# Refining a minibinder for a DUF3293 protein

The target is a DUF3293 domain-containing protein from Verrucomicrobiota, and the sequence here may cover just one of its domains.

Target: MDDAELKLFASTVFLGEPLPANWPASFVIINAWETTGETWPLERNQAADEALRQALERVGLRHHRVTGASPDLVHQEPSWAVDMSKESADELADHFLQVAFFAVEQGTLFVVPTGLPEAAVPLGPWSDRLR

The site spans two helical stretches of the target, A47 to V59 and E87 to F96, plus the loop residues L61 and M84. The binder has 63 residues in three helices and meets the site mainly through helix 1.

Starting binder: MSEEERSLLIAARLLVILARETGQKEQFERAFAALREEIEELMEENPELKEAFEEIEEEYREL

Here is the predicted structure of the unmutated complex.
């Protein structure tokens, strides 16, 4: 992940209903929305997102809708907060060809480079990114 | 490949990931068997799906 990509991820804000009160302190935010560096038709993005949701449901992983967005809210990518480790999410993100994903650990938001989860970069309080 | 077919492959991949992380392959055997049963007819009509699923199934067996 290069510096320009890191800056884009580091500026991300999150939209949606609040996480449930008993949500895990550590979780990831992943999406199946268009592969990094590509632009997909809306219908393809929606189908990929729904396939991910169905898979999470089938295996019983706790998940909650969250949408990652640019600070001006113009670019939005529907995503899922999922109760799984960043190491496990890393393998899944690789299958979606995403260059990075997010993790929250004890209230701190991280951007996680796919393929190098030990190089996760702290972005400050998760609560400061909620809109 | 259909949305249903993709979701089944993602679910199979997730079971491998969870089994590997927990070290508890036996805990996920029933869930994996249920996926195989659900995908069986779809695989008869879709060789690409069959190949992808069998690769994941082999990974699961080797855990």

All structures and binding outcomes here are computed, not measured. Each candidate makes replacements in the working design, the best binder so far, and is compared with it.

## E3D, L14F and I17Q

Q: Are E3D, L14F and I17Q an upgrade for binding?

A: No, they're a large predicted downgrade. Binder E3 touches target E50, A51 and Q54, while binder L14 and I17 cover a largely hydrophobic patch including target V59 and L92. The candidate has no reliable placement, so crowding from phenylalanine and polarity from glutamine are only suspects.

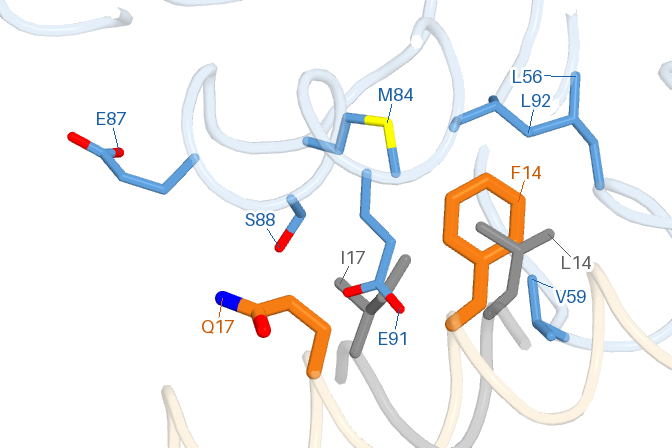
L14F and I17Q near target V59, E91 and L92, with old side chains gray, new ones orange and target residues blue. The close-ups each come from a single predicted structure, whose polar contacts are dashed; some don't hold up in repeat predictions, and the text doesn't count them.

## E4N, R13A and L18W

Q: Would E4N, R13A and L18W be a gain or a loss?

A: A large predicted loss. Binder E4 only grazes the target, R13 hydrogen-bonds to target H95, and L18 rests on target L61. Alanine cannot make that bond and tryptophan may be too bulky, but the modelled complex is too uncertain to tell.

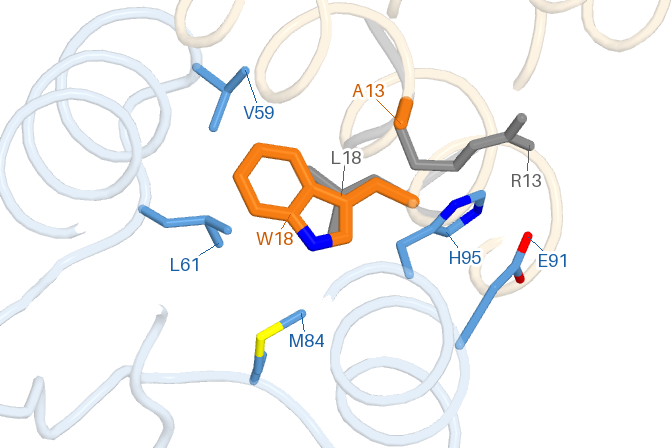
L18W and R13A laid onto the earlier design's pose, near target L61 and H95.

## R13H

Q: If the binder carried R13H, would binding get stronger?

A: No, it's predicted to weaken. Arginine packs against target H95 and hydrogen-bonds to it, whereas the shorter histidine makes no lasting contact, perhaps for lack of reach.

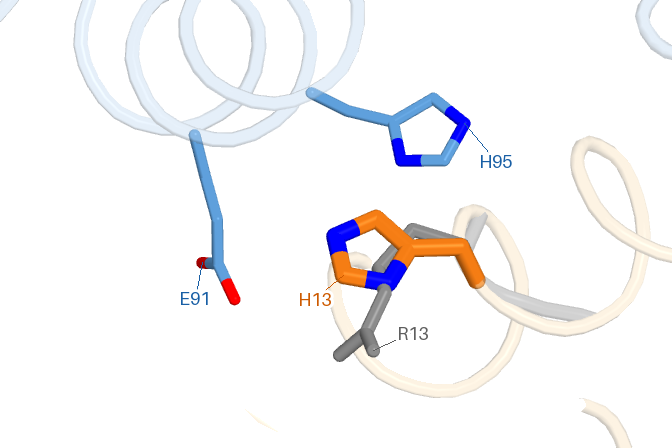
R13H beside target E91 and H95.

## L8D, R13H and E38A

Q: Is binding lost with L8D, R13H and E38A?

A: Yes, predicted binding declines sharply. Binder D8 trades leucine's packing on target R58 for a salt bridge, while A38 gives up glutamate's bridge to that arginine. Binder H13 does reach target H95 and F96 here, but binder E3 and S7 lose their hydrogen bonds to target Q54. The new contacts apparently don't compensate.

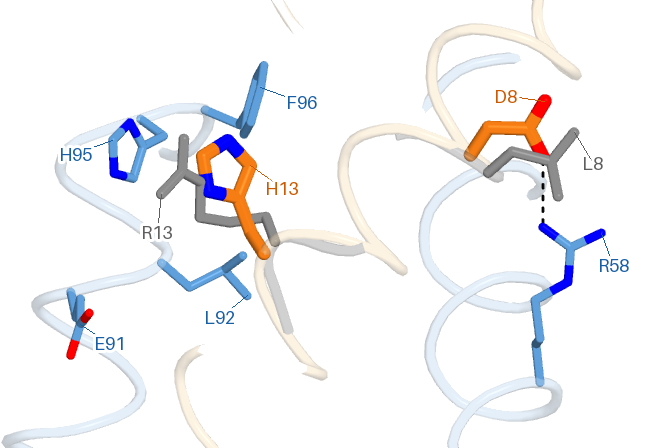
R13H and L8D with target R58, H95 and F96.

## L8I, A11V and E38Y

Q: Are L8I, A11V and E38Y an upgrade?

A: No, they're a large computed downgrade. All three original residues contact target R58, and binder A11 also sits against target A55. Branched side chains may fit poorly here, and tyrosine cannot form a salt bridge, but no trustworthy pose emerges to test either idea.

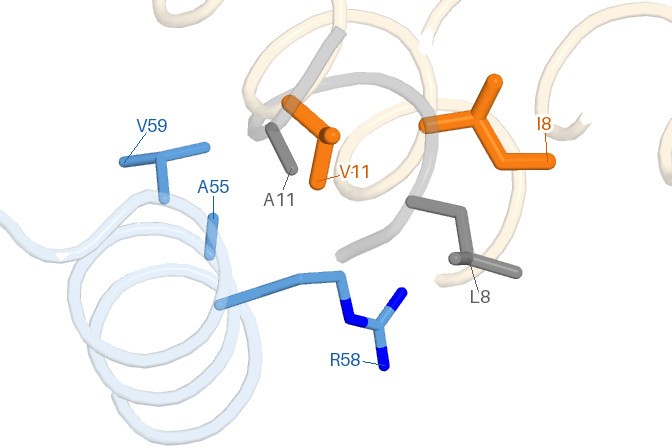
A11V and L8I near target A55, R58 and V59.

## R13K

Q: Would R13K be a gain or a loss?

A: Neither, by prediction. Lysine keeps the packing on target H95 without arginine's hydrogen bond, suggesting that a long, positive side chain matters more than that bond. Around target R58, binder L35 gains contact as L8 and A11 lose it.

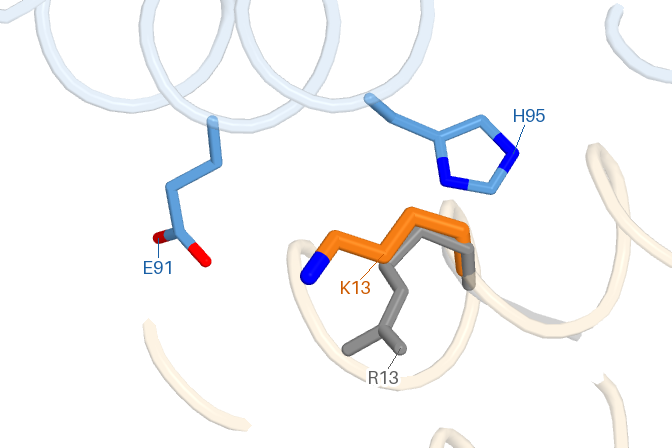
R13K beside target E91 and H95.

## E3D, L14I and I17N

Q: If the binder carried E3D, L14I and I17N, would binding get stronger?

A: No, it's expected to weaken greatly. Binder D3 shifts from target E50, A51 and Q54 to A47. Isoleucine at 14 picks up target M84 but loses A55, L56 and L61. Asparagine at 17 hydrogen-bonds to target E91 but leaves S88 and L92. Poorer hydrophobic coverage is a plausible cause, though no single replacement can be blamed.

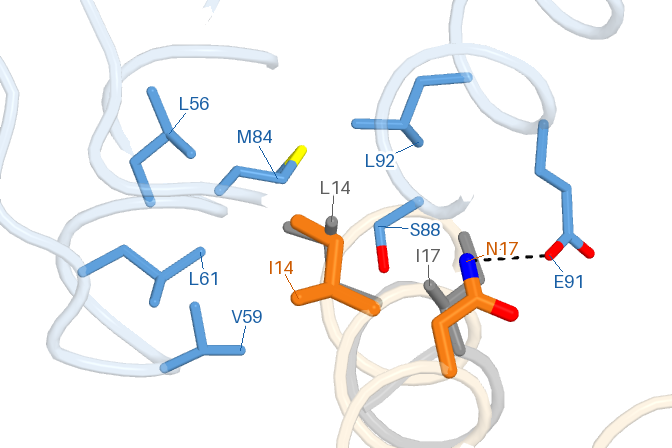
L14I and I17N among target V59, M84, E91 and L92.

## E21H

Q: Is binding lost with E21H?

A: No, the prediction shows a gain. Glutamate hydrogen-bonds to target S85 and S88; histidine instead packs against target E87 and S88 and hydrogen-bonds to E91. Removing a negative charge near these target glutamates probably helps too. E21H joins the working design.

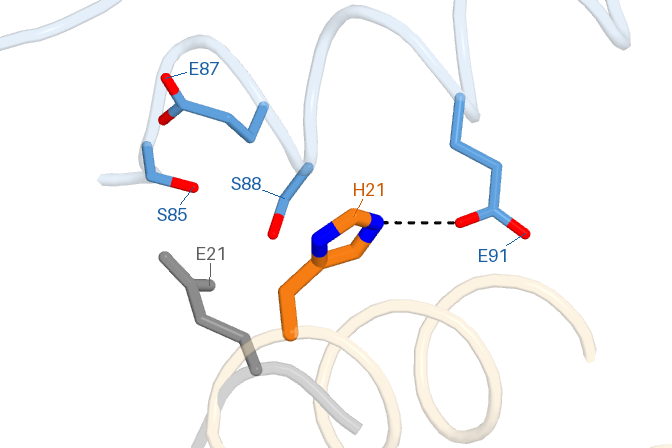
E21H with target S85, E87, S88 and E91.

## E3V, L8Y and L49V

Q: Are E3V, L8Y and L49V an upgrade?

A: Yes, they're a predicted upgrade. Binder V3 removes a negative charge beside target E50 and packs on A47, E50 and A51, though the hydrogen bond to Q54 goes. Binder Y8 keeps leucine's packing on target R58 and adds a hydrogen bond, and binder L35 also meets R58. Position 49 has no steady target contact before or after. The credit can't be divided, and all three carry forward.

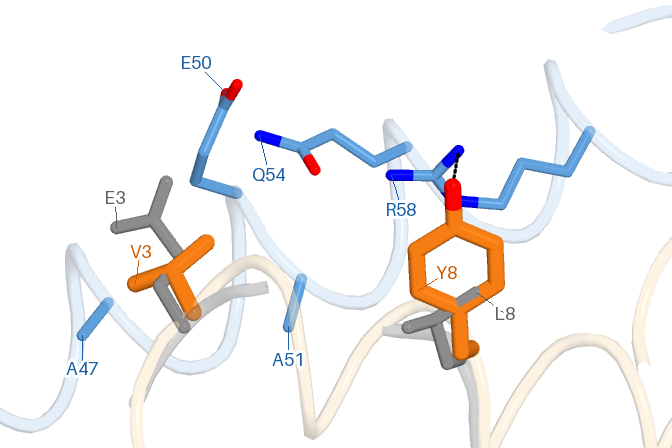
E3V and L8Y with target A47, E50, A51 and R58.

## A11D

Q: Would A11D be a gain or a loss?

A: A large modelled loss. Alanine nestles against target A55 and R58, while the aspartate version has no dependable pose. Even with an arginine nearby, burying a charge in this tight spot is probably costly.

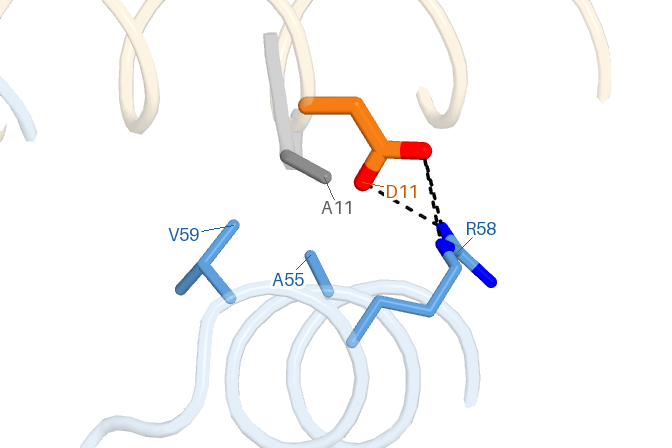
A11D near target A55, R58 and V59.

## E4I, S7W and A11V

Q: If the binder carried E4I, S7W and A11V, would binding get stronger?

A: No, it's predicted to be far weaker. Binder I4 loses glutamate's marginal contact, and V11 keeps alanine's partners. Binder W7 spreads onto target A55 and R58, swapping serine's hydrogen bonds to Q54 and R58 for one to the Q54 backbone. Binder V3 leaves target E50 and A51, and Y8 loses its hydrogen bond, suggesting that the added bulk displaces the helix.

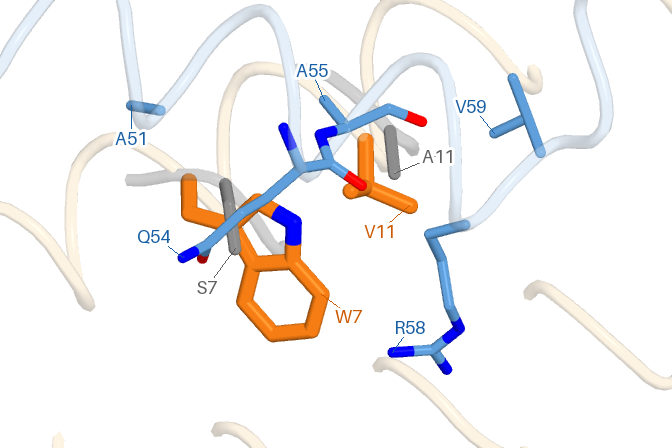
S7W and A11V with target A51, Q54, A55 and R58.

## L15F

Q: Is binding lost with L15F?

A: No, predicted binding is preserved. Phenylalanine rests on target V59 just as leucine does, so the ring seems to fit without adding anything. The working design keeps leucine.

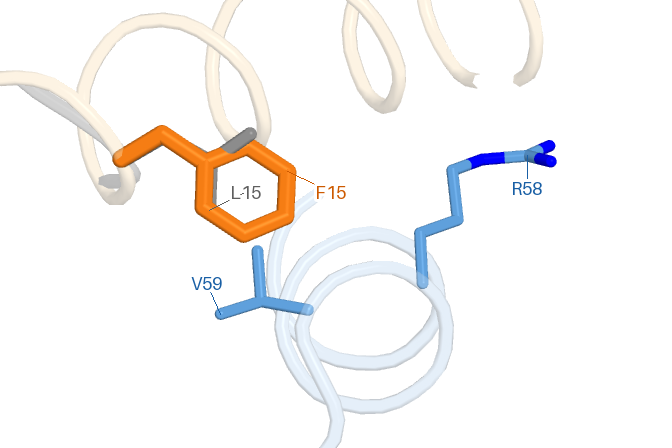
L15F near target R58 and V59.

## L18F

Q: Is L18F an upgrade?

A: No, it's a computed sideways move. The ring keeps target L61 and reaches M84 and S88, but binder L14 loses target A55 and L61. These changes may cancel, and leucine stays.

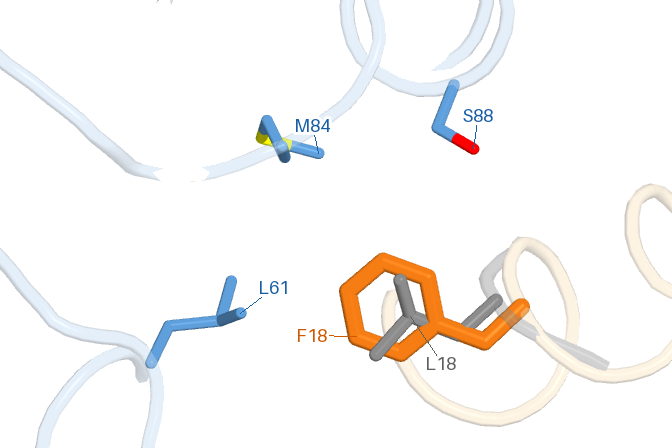
L18F with target L61, M84 and S88.

## I17E, L18F and E38D

Q: Would I17E, L18F and E38D be a gain or a loss?

A: A large predicted loss. Binder E17 abandons target S88 and L92 and puts a negative charge beside target E91, whose salt bridge to binder R20 disappears. Binder F18 touches target L61 and S88, and D38 loses a faint contact with target R58. Since L18F alone changes little, I17E is the likeliest cause.

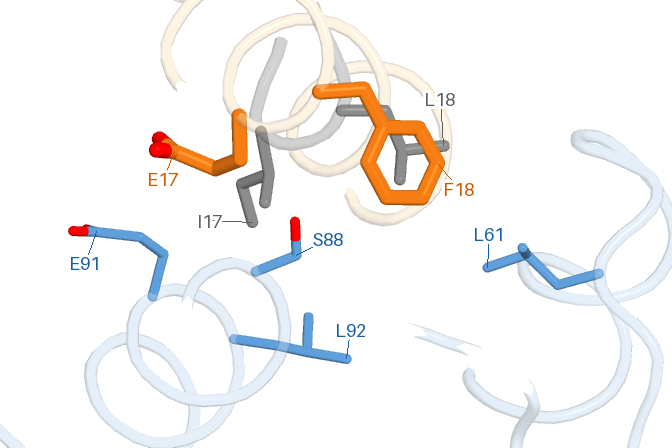
I17E and L18F with target L61, S88, E91 and L92.

## L15I

Q: If the binder carried L15I, would binding get stronger?

A: No, predicted binding stays about the same. Isoleucine only brushes target V59, where leucine packs against it, so this contact appears to matter little.

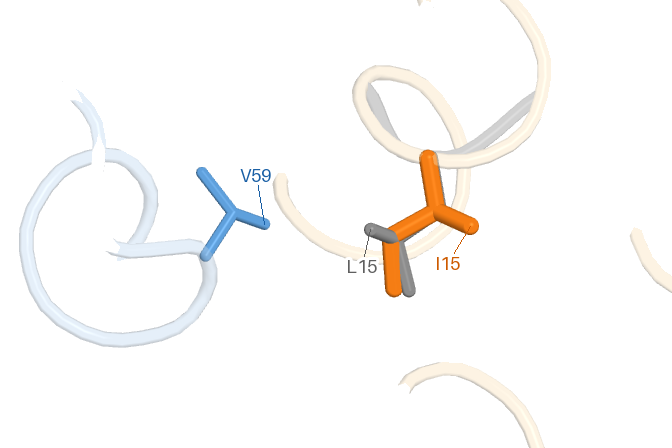
L15I beside target V59.

## S7P

Q: Is binding lost with S7P?

A: Yes, modelled binding declines. Proline still touches target A51 and Q54 but cannot make serine's hydrogen bonds to Q54 and R58. Binder R6 and R13 gain contacts, yet V3 comes off the target, perhaps because proline distorts the helix.

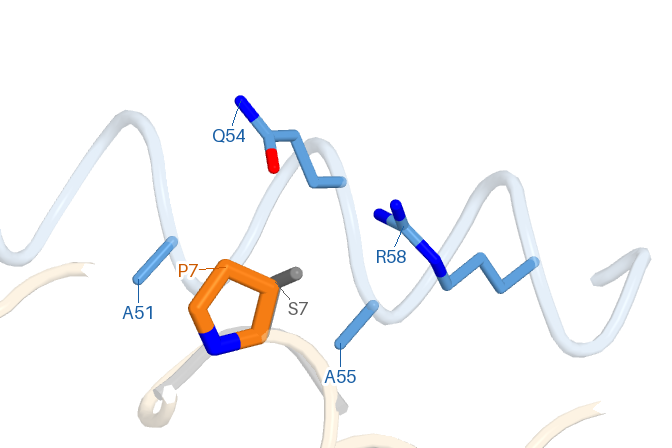
S7P with target A51, Q54, A55 and R58.

## A11V

Q: Is A11V on its own an upgrade?

A: No, it's a predicted downgrade. Valine adds target V59 to alanine's contacts with A55 and R58, but its neighbors pay: binder Y8 loses its hydrogen bond to target R58, L14 leaves target L61, and L15 leaves target V59. Even this modest bulk seems to wedge the surfaces apart.

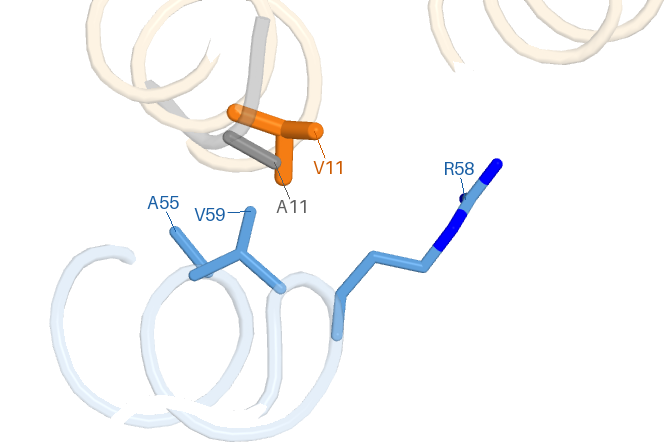
A11V with target A55, R58 and V59.

## The final design

The best design carries E3V, L8Y, E21H and L49V. It is predicted to bind far better than the starting binder, with a confidently modelled interface.

Final binder: MSVEERSYLIAARLLVILARHTGQKEQFERAFAALREEIEELMEENPEVKEAFEEIEEEYREL

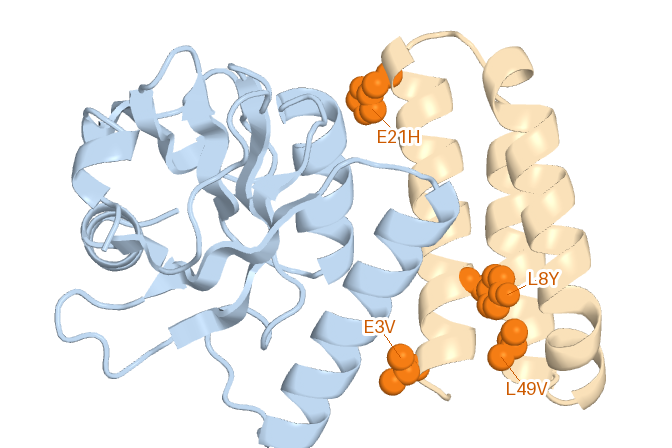
The final complex, with the target pale blue, the binder pale orange and side chains that differ from the start as orange spheres.

## What this target wants

The predictions favor a helix with a hydrophobic middle: binder I10 against target A51, L52, A55 and F96, L14 against target V59, L61 and L92, and I17 against target S88, E91 and L92. Positions 14 and 17 change only in combinations, all of which fare badly. Close to target Q54 and A55, small side chains are favored, with hydrogen-bonding serine at binder position 7 and alanine at 11.

Around this core, the predictions favor uncharged residues facing the target's glutamates, such as binder V3 and H21, along with binder R20 paired with target E91. Binder Y8 and L35 pack on target R58, the tyrosine adding a hydrogen bond. Position 13 does better with arginine or lysine than histidine, although it makes no steady contact in the final model. Positions 15 and 18 each tolerate phenylalanine.

The models argue against extra bulk or charge at binder position 11, proline at 7, and acidic side chains near target E91. They also warn against any new contact that comes at the expense of its neighbors' fit.